A tryptophan sits amid the site on RsfS, a ribosomal silencing factor from Calditrichota, on a strand flanked by greasy and charged side chains. Our starting minibinder, 71 residues long, lays two helices across this surface.

Target: MSSEELARHIIEYAQEKKGHQIVLMNISKLTTIADYFVIVTGDSPTQVKAISDHIDDELRDLGVRSRHKEGYQFLNWVLLDYVDVIVHVLQPHTREFYAIERLWADAEMEYITEEVA

Starting binder: QYDPERALLFIEFFIMALAANPKPEKERELVLEMIDYFLKKLEKLKKDKKVRKKAKKFEKKLKKLKKKLEQ

Every structure and binding outcome here is computed, not measured. Substitutions are always in the binder, and each round is compared with the baseline, the best design so far.

## Round 1: Position 7

Problem: Binder Ala7 grazes the target's His68 and Glu70. Does changing alanine 7 to threonine make a poorer binder?

Solution: No, predicted binding is about equivalent, and the baseline stays. Threonine only brushes His68, suggesting a peripheral position. Binder Arg6 also loses its hydrogen bonds to the target backbone, without evident cost.

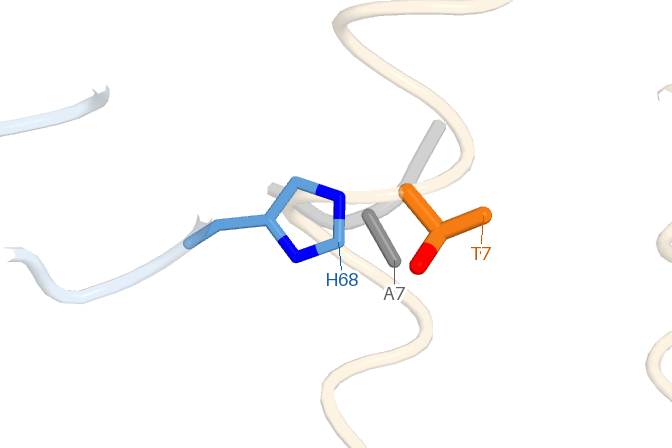
Alanine 7 to threonine near His68, with the old side chain gray, the new one orange and target residues blue. Only one of the repeated predictions is pictured each time, with dashes for its possible hydrogen bonds; only those that persist from model to model count as bonds in the text.

## Round 2: Position 13

Problem: Binder Phe13 nestles among the target's Phe37, Trp77, Leu79, Ile86 and His88. Should phenylalanine 13 to tyrosine go forward?

Solution: No, it seems to undermine predicted binding. Tyrosine keeps the same neighbors, but its hydroxyl probably suits this largely hydrophobic pocket poorly.

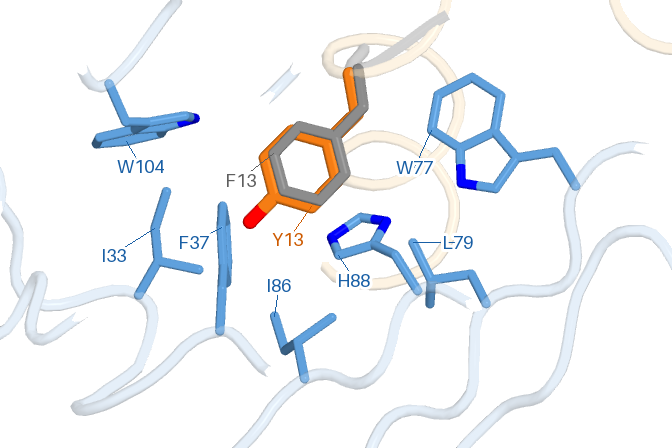
Phenylalanine 13 to tyrosine among target Phe37, Trp77, Leu79, Ile86 and His88.

## Round 3: Position 27

Problem: Binder Glu27 hydrogen-bonds to the target's His93 and Thr94. Is binding lower or higher after changing glutamate 27 to glutamine?

Solution: Much higher, by prediction, and this becomes the baseline. Gln27 gives up those bonds and rests against target Phe97, as does binder Val31, while binder Phe14 reaches target Trp77. A neutral side chain may let the helix settle more snugly beside the aromatic ring.

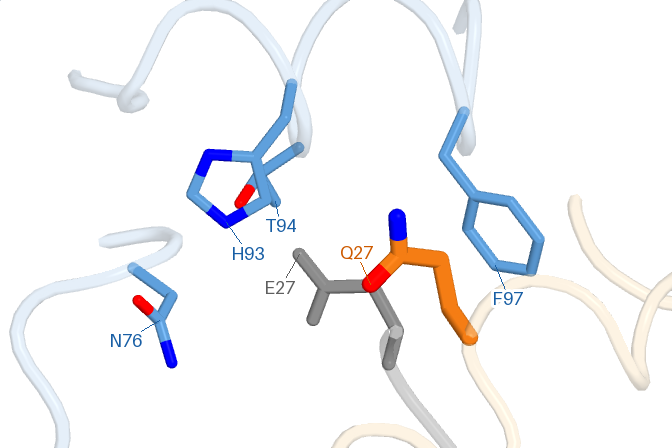
Glutamate 27 to glutamine near target His93, Thr94 and Phe97.

## Round 4: Positions 6, 9, 13 and 20

Problem: Binder Arg6 forms a salt bridge with the target's Asp81 and hydrogen-bonds to the backbone of Ile33 and Val83. Leu9 leans on target Ile33, Phe13 fills its pocket, and Ala20 skims target Leu103. Do arginine 6 to aspartate, leucine 9 to alanine, phenylalanine 13 to methionine and alanine 20 to asparagine improve or worsen binding?

Solution: Predicted binding drops sharply, and no reliable placement emerges. Charge repulsion from Asp81 and lost hydrophobic bulk are both plausible causes.

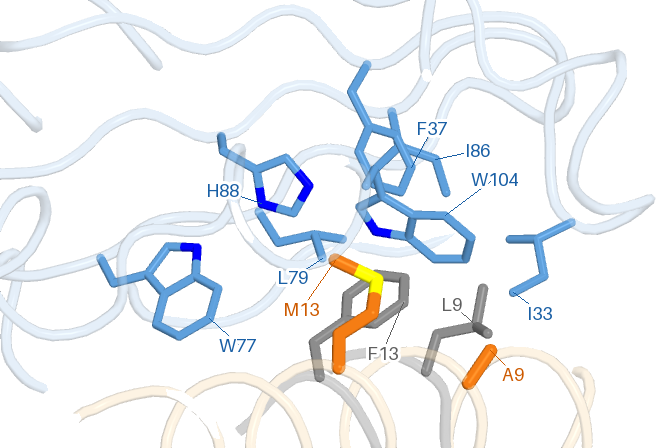
Phenylalanine 13 to methionine and leucine 9 to alanine, with target Ile33, Phe37 and Trp77.

## Round 5: Positions 1, 16, 30 and 61

Problem: Binder Gln1 makes a backbone hydrogen bond with the target's Arg67, Met16 grazes Leu103, Leu30 rests on Asn76, and Lys61 has no lasting contact. Would glutamine 1 to histidine, methionine 16 to glutamate, leucine 30 to glutamate and lysine 61 to methionine strengthen the grip?

Solution: Yes, the modelled grip strengthens, and all four join the baseline. Glu30 hydrogen-bonds to target Asn76 and His93, while the others make little or no contact. Matching those polar neighbors may explain the gain, though no substitution is tested alone.

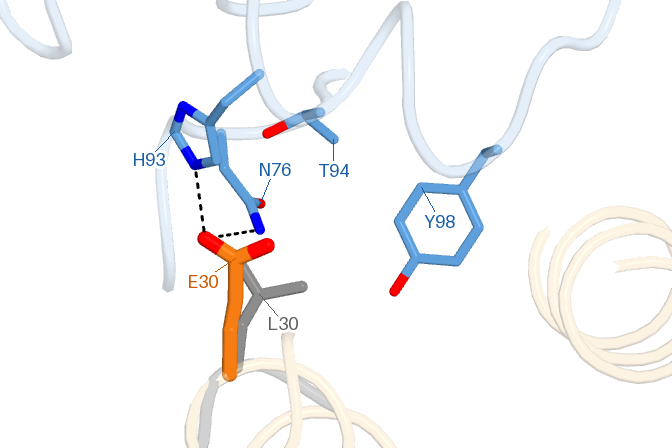
Leucine 30 to glutamate beside target Asn76 and His93.

## Round 6: Positions 38, 45 and 50

Problem: Binder Phe38, Leu45 and Lys50 make no persistent target contact. How would phenylalanine 38 to tyrosine, leucine 45 to phenylalanine and lysine 50 to arginine change the interaction?

Solution: They are predicted to strengthen it, and the baseline takes all three. Tyr38 lies against target Glu70 and hydrogen-bonds to it. That hydroxyl is an appealing explanation, but the other two could help indirectly.

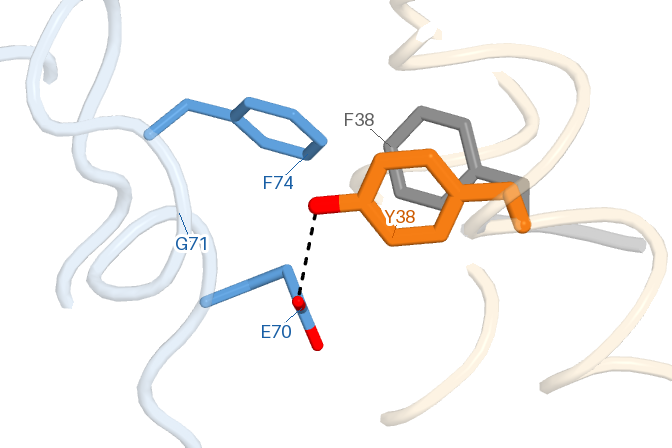
Phenylalanine 38 to tyrosine near target Glu70, Gly71 and Phe74.

## Round 7: Positions 6, 9, 10 and 33

Problem: Binder Arg6 pairs with the target's Asp81, Leu9 meets Ile33, Phe10 covers Glu70, Trp77 and Leu79, and binder Glu33 brushes target Phe74. Do arginine 6 to threonine, leucine 9 to tryptophan, phenylalanine 10 to valine and glutamate 33 to asparagine make a poorer binder?

Solution: Yes, far poorer in the prediction, which finds no dependable pose. Removing both the charge and the phenyl ring may leave the first helix poorly anchored.

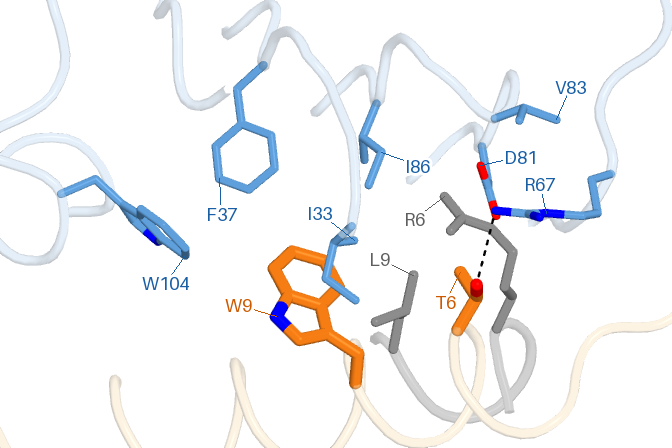
Arginine 6 to threonine and leucine 9 to tryptophan, with target Ile33, Asp81 and Val83.

## Round 8: Positions 10, 18, 33 and 34

Problem: Binder Phe10 lies across the target's Glu70, Trp77 and Leu79, and Leu18 meets Phe97. Binder Met34 rests on target Phe74, which Glu33 skims. Should phenylalanine 10 to valine, leucine 18 to methionine, glutamate 33 to leucine and methionine 34 to tyrosine go forward?

Solution: No, predicted binding suffers badly. Val10 falls short of Trp77, and binder Tyr38 loses Glu70. These losses may outweigh the added reach of Met18 to target Tyr98 and Tyr34 to target Asn76.

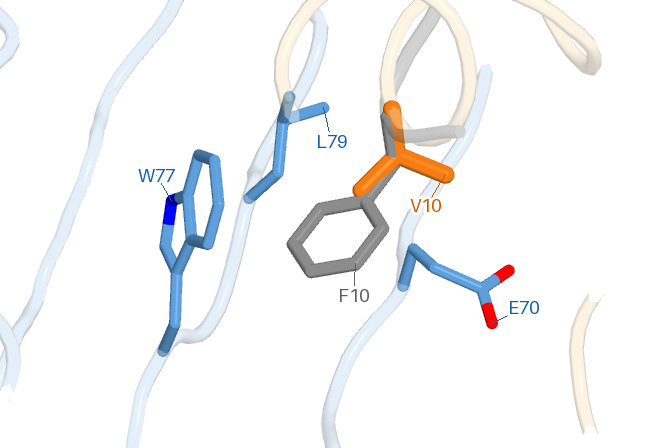
Phenylalanine 10 to valine beside target Glu70, Trp77 and Leu79.

## Round 9: Position 6

Problem: Binder Arg6 engages the target's Asp81 and the backbone of Ile33 and Val83. Is binding lower or higher after changing arginine 6 to isoleucine?

Solution: Much lower, as computed. Isoleucine touches Asp81 but offers neither charge nor side-chain hydrogen bonds, and binder Phe13 and Phe14 slip off target Ile86 and Trp77, respectively. This lone substitution suggests that arginine holds the helix in register.

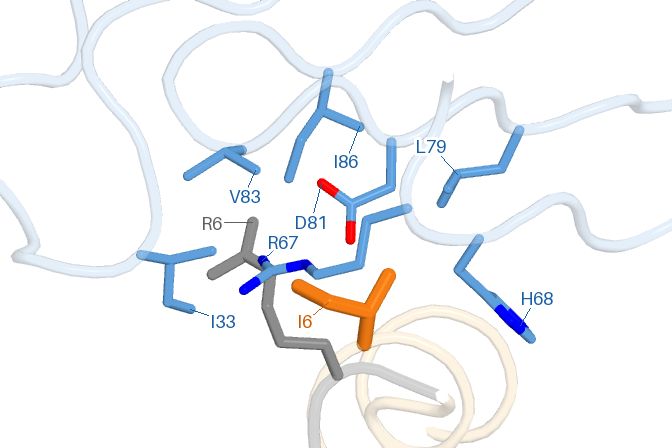
Arginine 6 to isoleucine near target Ile33, Asp81 and Val83.

## Round 10: Positions 6, 27 and 34

Problem: Binder Arg6 pairs with the target's Asp81, Gln27 meets Phe97, and Met34 meets Phe74. Is binding better or worse with arginine 6 to isoleucine, glutamine 27 to tyrosine and methionine 34 to serine?

Solution: Predicted binding is far worse. Tyr27 lies on target His93, while Ile6 and Ser34 make only glancing contact. Given round 9, losing arginine could suffice to explain this.

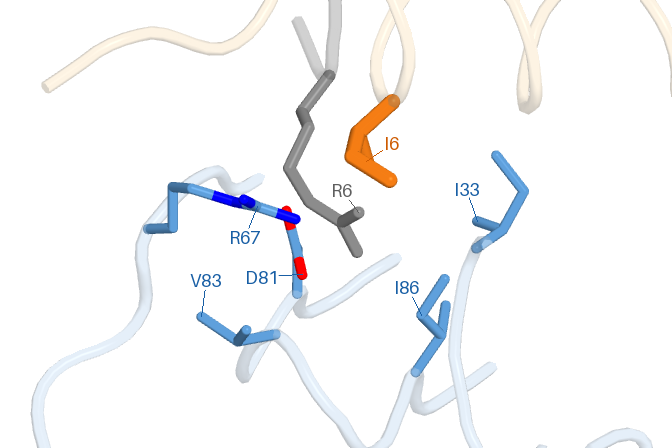
Arginine 6 to isoleucine with target Arg67, Asp81 and Val83.

## Round 11: Position 34

Problem: Binder Met34 presses against the target's Phe74. Would methionine 34 to alanine strengthen the grip?

Solution: No, modelled binding stays roughly where it was, so the baseline stands. Alanine hardly reaches Phe74, and binder Asp3 gains a salt bridge with target Arg67. Methionine's bulk appears dispensable.

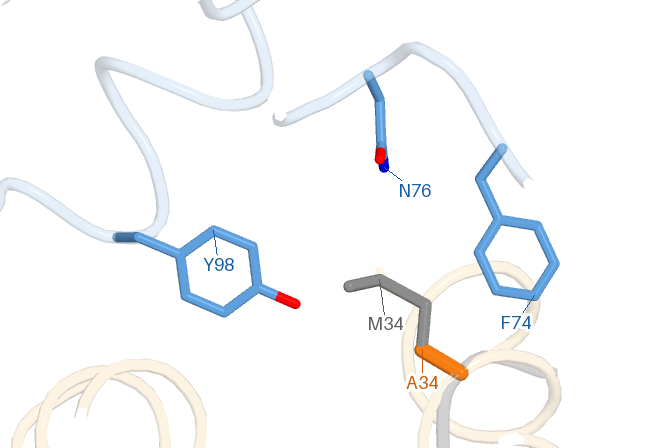
Methionine 34 to alanine near target Phe74, Asn76 and Tyr98.

## Round 12: Positions 6, 14 and 34

Problem: Binder Arg6 bonds with the target's Asp81, Phe14 touches Trp77 and Tyr98, and Met34 touches Phe74. How would arginine 6 to methionine, phenylalanine 14 to lysine and methionine 34 to alanine change the interaction?

Solution: They are expected to weaken it greatly. The binder shifts, taking Met6 to target Glu70, Trp77 and Leu79, and Lys14 to target Leu103 and Trp104. Ala34 is tolerated alone, so suspicion falls on the other two.

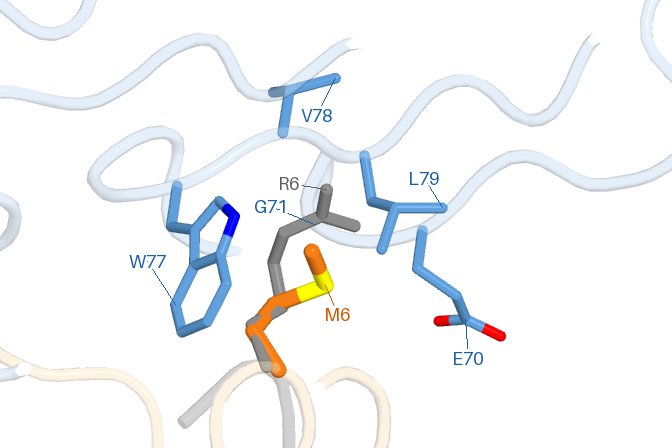
Arginine 6 to methionine near target Glu70, Trp77 and Leu79, with the old binder overlaid on the new pose.

## Round 13: Positions 1, 10 and 34

Problem: Binder His1 makes a backbone hydrogen bond with the target's Arg67, Phe10 covers Glu70, Trp77 and Leu79, and Met34 meets Phe74. Do histidine 1 to glutamine, phenylalanine 10 to arginine and methionine 34 to phenylalanine make a poorer binder?

Solution: Yes, a far poorer predicted binder. Arg10 keeps those neighbors and bonds to the Trp77 backbone, Phe34 adds target Asn76, and binder Tyr38 loses its bond to Glu70. Burying a charge against Trp77 and Leu79 may be costly.

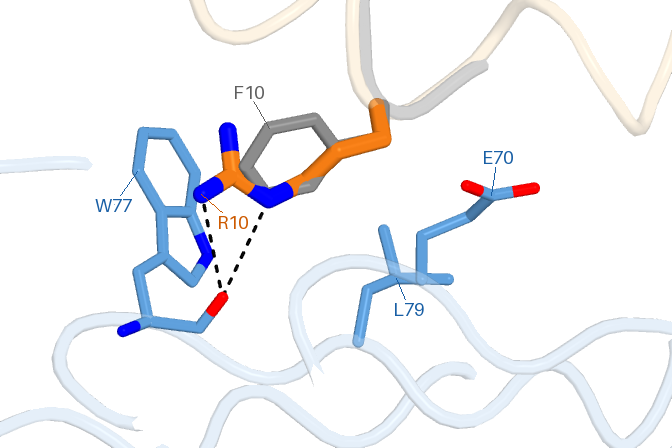
Phenylalanine 10 to arginine beside target Glu70, Trp77 and Leu79.

## Round 14: Positions 6, 10 and 16

Problem: Binder Arg6 pairs with the target's Asp81, Phe10 spans Glu70, Trp77 and Leu79, and Glu16 grazes Leu103. Should arginine 6 to leucine, phenylalanine 10 to tyrosine and glutamate 16 to methionine go forward?

Solution: No, they seem to undermine predicted binding severely. Leu6 rests on target Arg67, and Tyr10 retains only Leu79. Losing either the salt bridge or the Trp77 contact could be responsible.

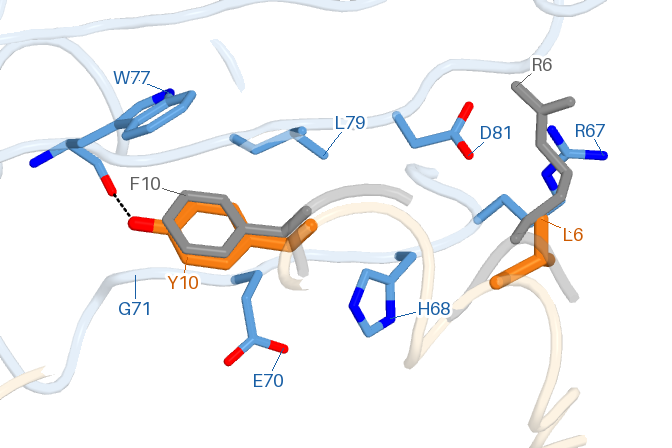
Phenylalanine 10 to tyrosine and arginine 6 to leucine, near target Arg67, Trp77, Leu79 and Asp81.

## Round 15: Positions 27, 30, 38 and 45

Problem: Binder Gln27 touches the target's Phe97, Glu30 bonds to Asn76 and His93, Tyr38 bonds to Glu70, and Phe45 has no stable contact. Is binding lower or higher after glutamine 27 to glutamate, glutamate 30 to leucine, tyrosine 38 to phenylalanine and phenylalanine 45 to leucine?

Solution: Lower, by prediction. These reversions remove the hydrogen bonds at 30 and 38 and put a charge against Phe97. Each might contribute, consistent with the earlier gains.

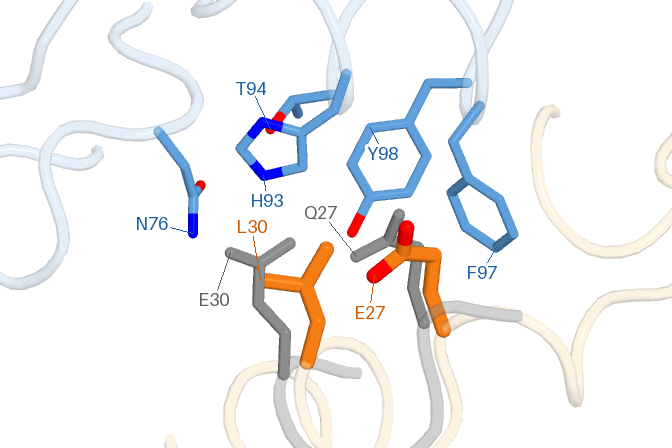
Glutamate 30 to leucine and glutamine 27 to glutamate, near target Asn76, His93 and Phe97.

## Round 16: Positions 3, 9 and 10

Problem: Binder Asp3 skims the target's Arg67, Leu9 leans on Ile33, and Phe10 covers Glu70, Trp77 and Leu79. Is binding better or worse with aspartate 3 to serine, leucine 9 to glutamine and phenylalanine 10 to tyrosine?

Solution: Much worse, as modelled. Tyr10 leaves Trp77 and hydrogen-bonds to target Asp81, Gln9 scarcely reaches Ile33, and binder Phe13 loses target Leu79 and Ile86. The new bond probably cannot repay the disrupted packing.

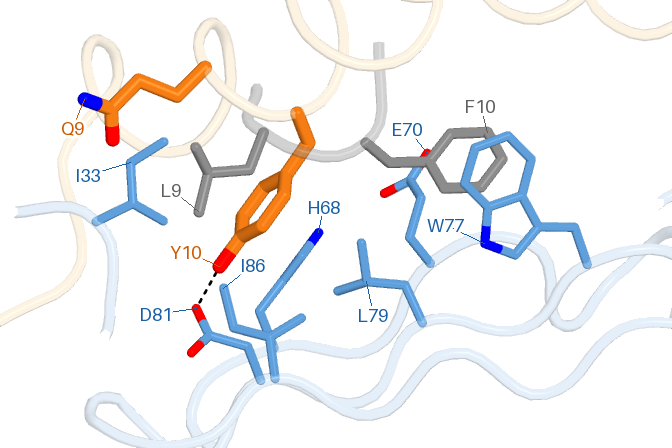
Phenylalanine 10 to tyrosine and leucine 9 to glutamine, near target Ile33, Trp77 and Asp81.

## What this target wants

The best design is the round 6 baseline, which carries the substitutions from rounds 3, 5 and 6 and is predicted to bind far better than the start.

Final binder: HYDPERALLFIEFFIEALAANPKPEKQREEVLEMIDYYLKKLEKFKKDKRVRKKAKKFEKMLKKLKKKLEQ

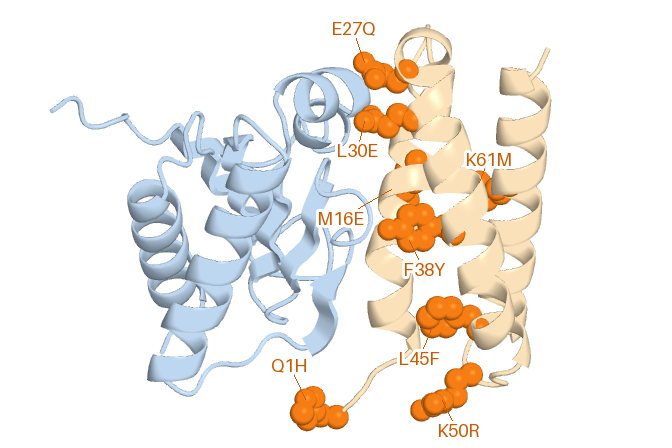
The final complex, with the target pale blue, the binder pale orange and side chains that differ from the start as orange spheres.

On the binder's first helix, the predictions favor Arg6 opposite the target's Asp81 and Phe13 in the pocket by Phe37 and Ile86. They also favor hydrophobic Leu9, Phe10 and Phe14 over the target's Ile33, Leu79 and Trp77, although these three are only ever changed alongside other positions.

On the second helix, they favor neutral Gln27 against target Phe97 and, less certainly, hydrogen-bonding side chains: Glu30 for target Asn76 and His93, and Tyr38 for target Glu70. Binder position 7 tolerates threonine, and position 34 tolerates alanine.

The predictions argue against replacing Arg6, restoring a negative charge at 27, and shrinking the first helix's phenylalanines or making them polar, even when that buys a new hydrogen bond.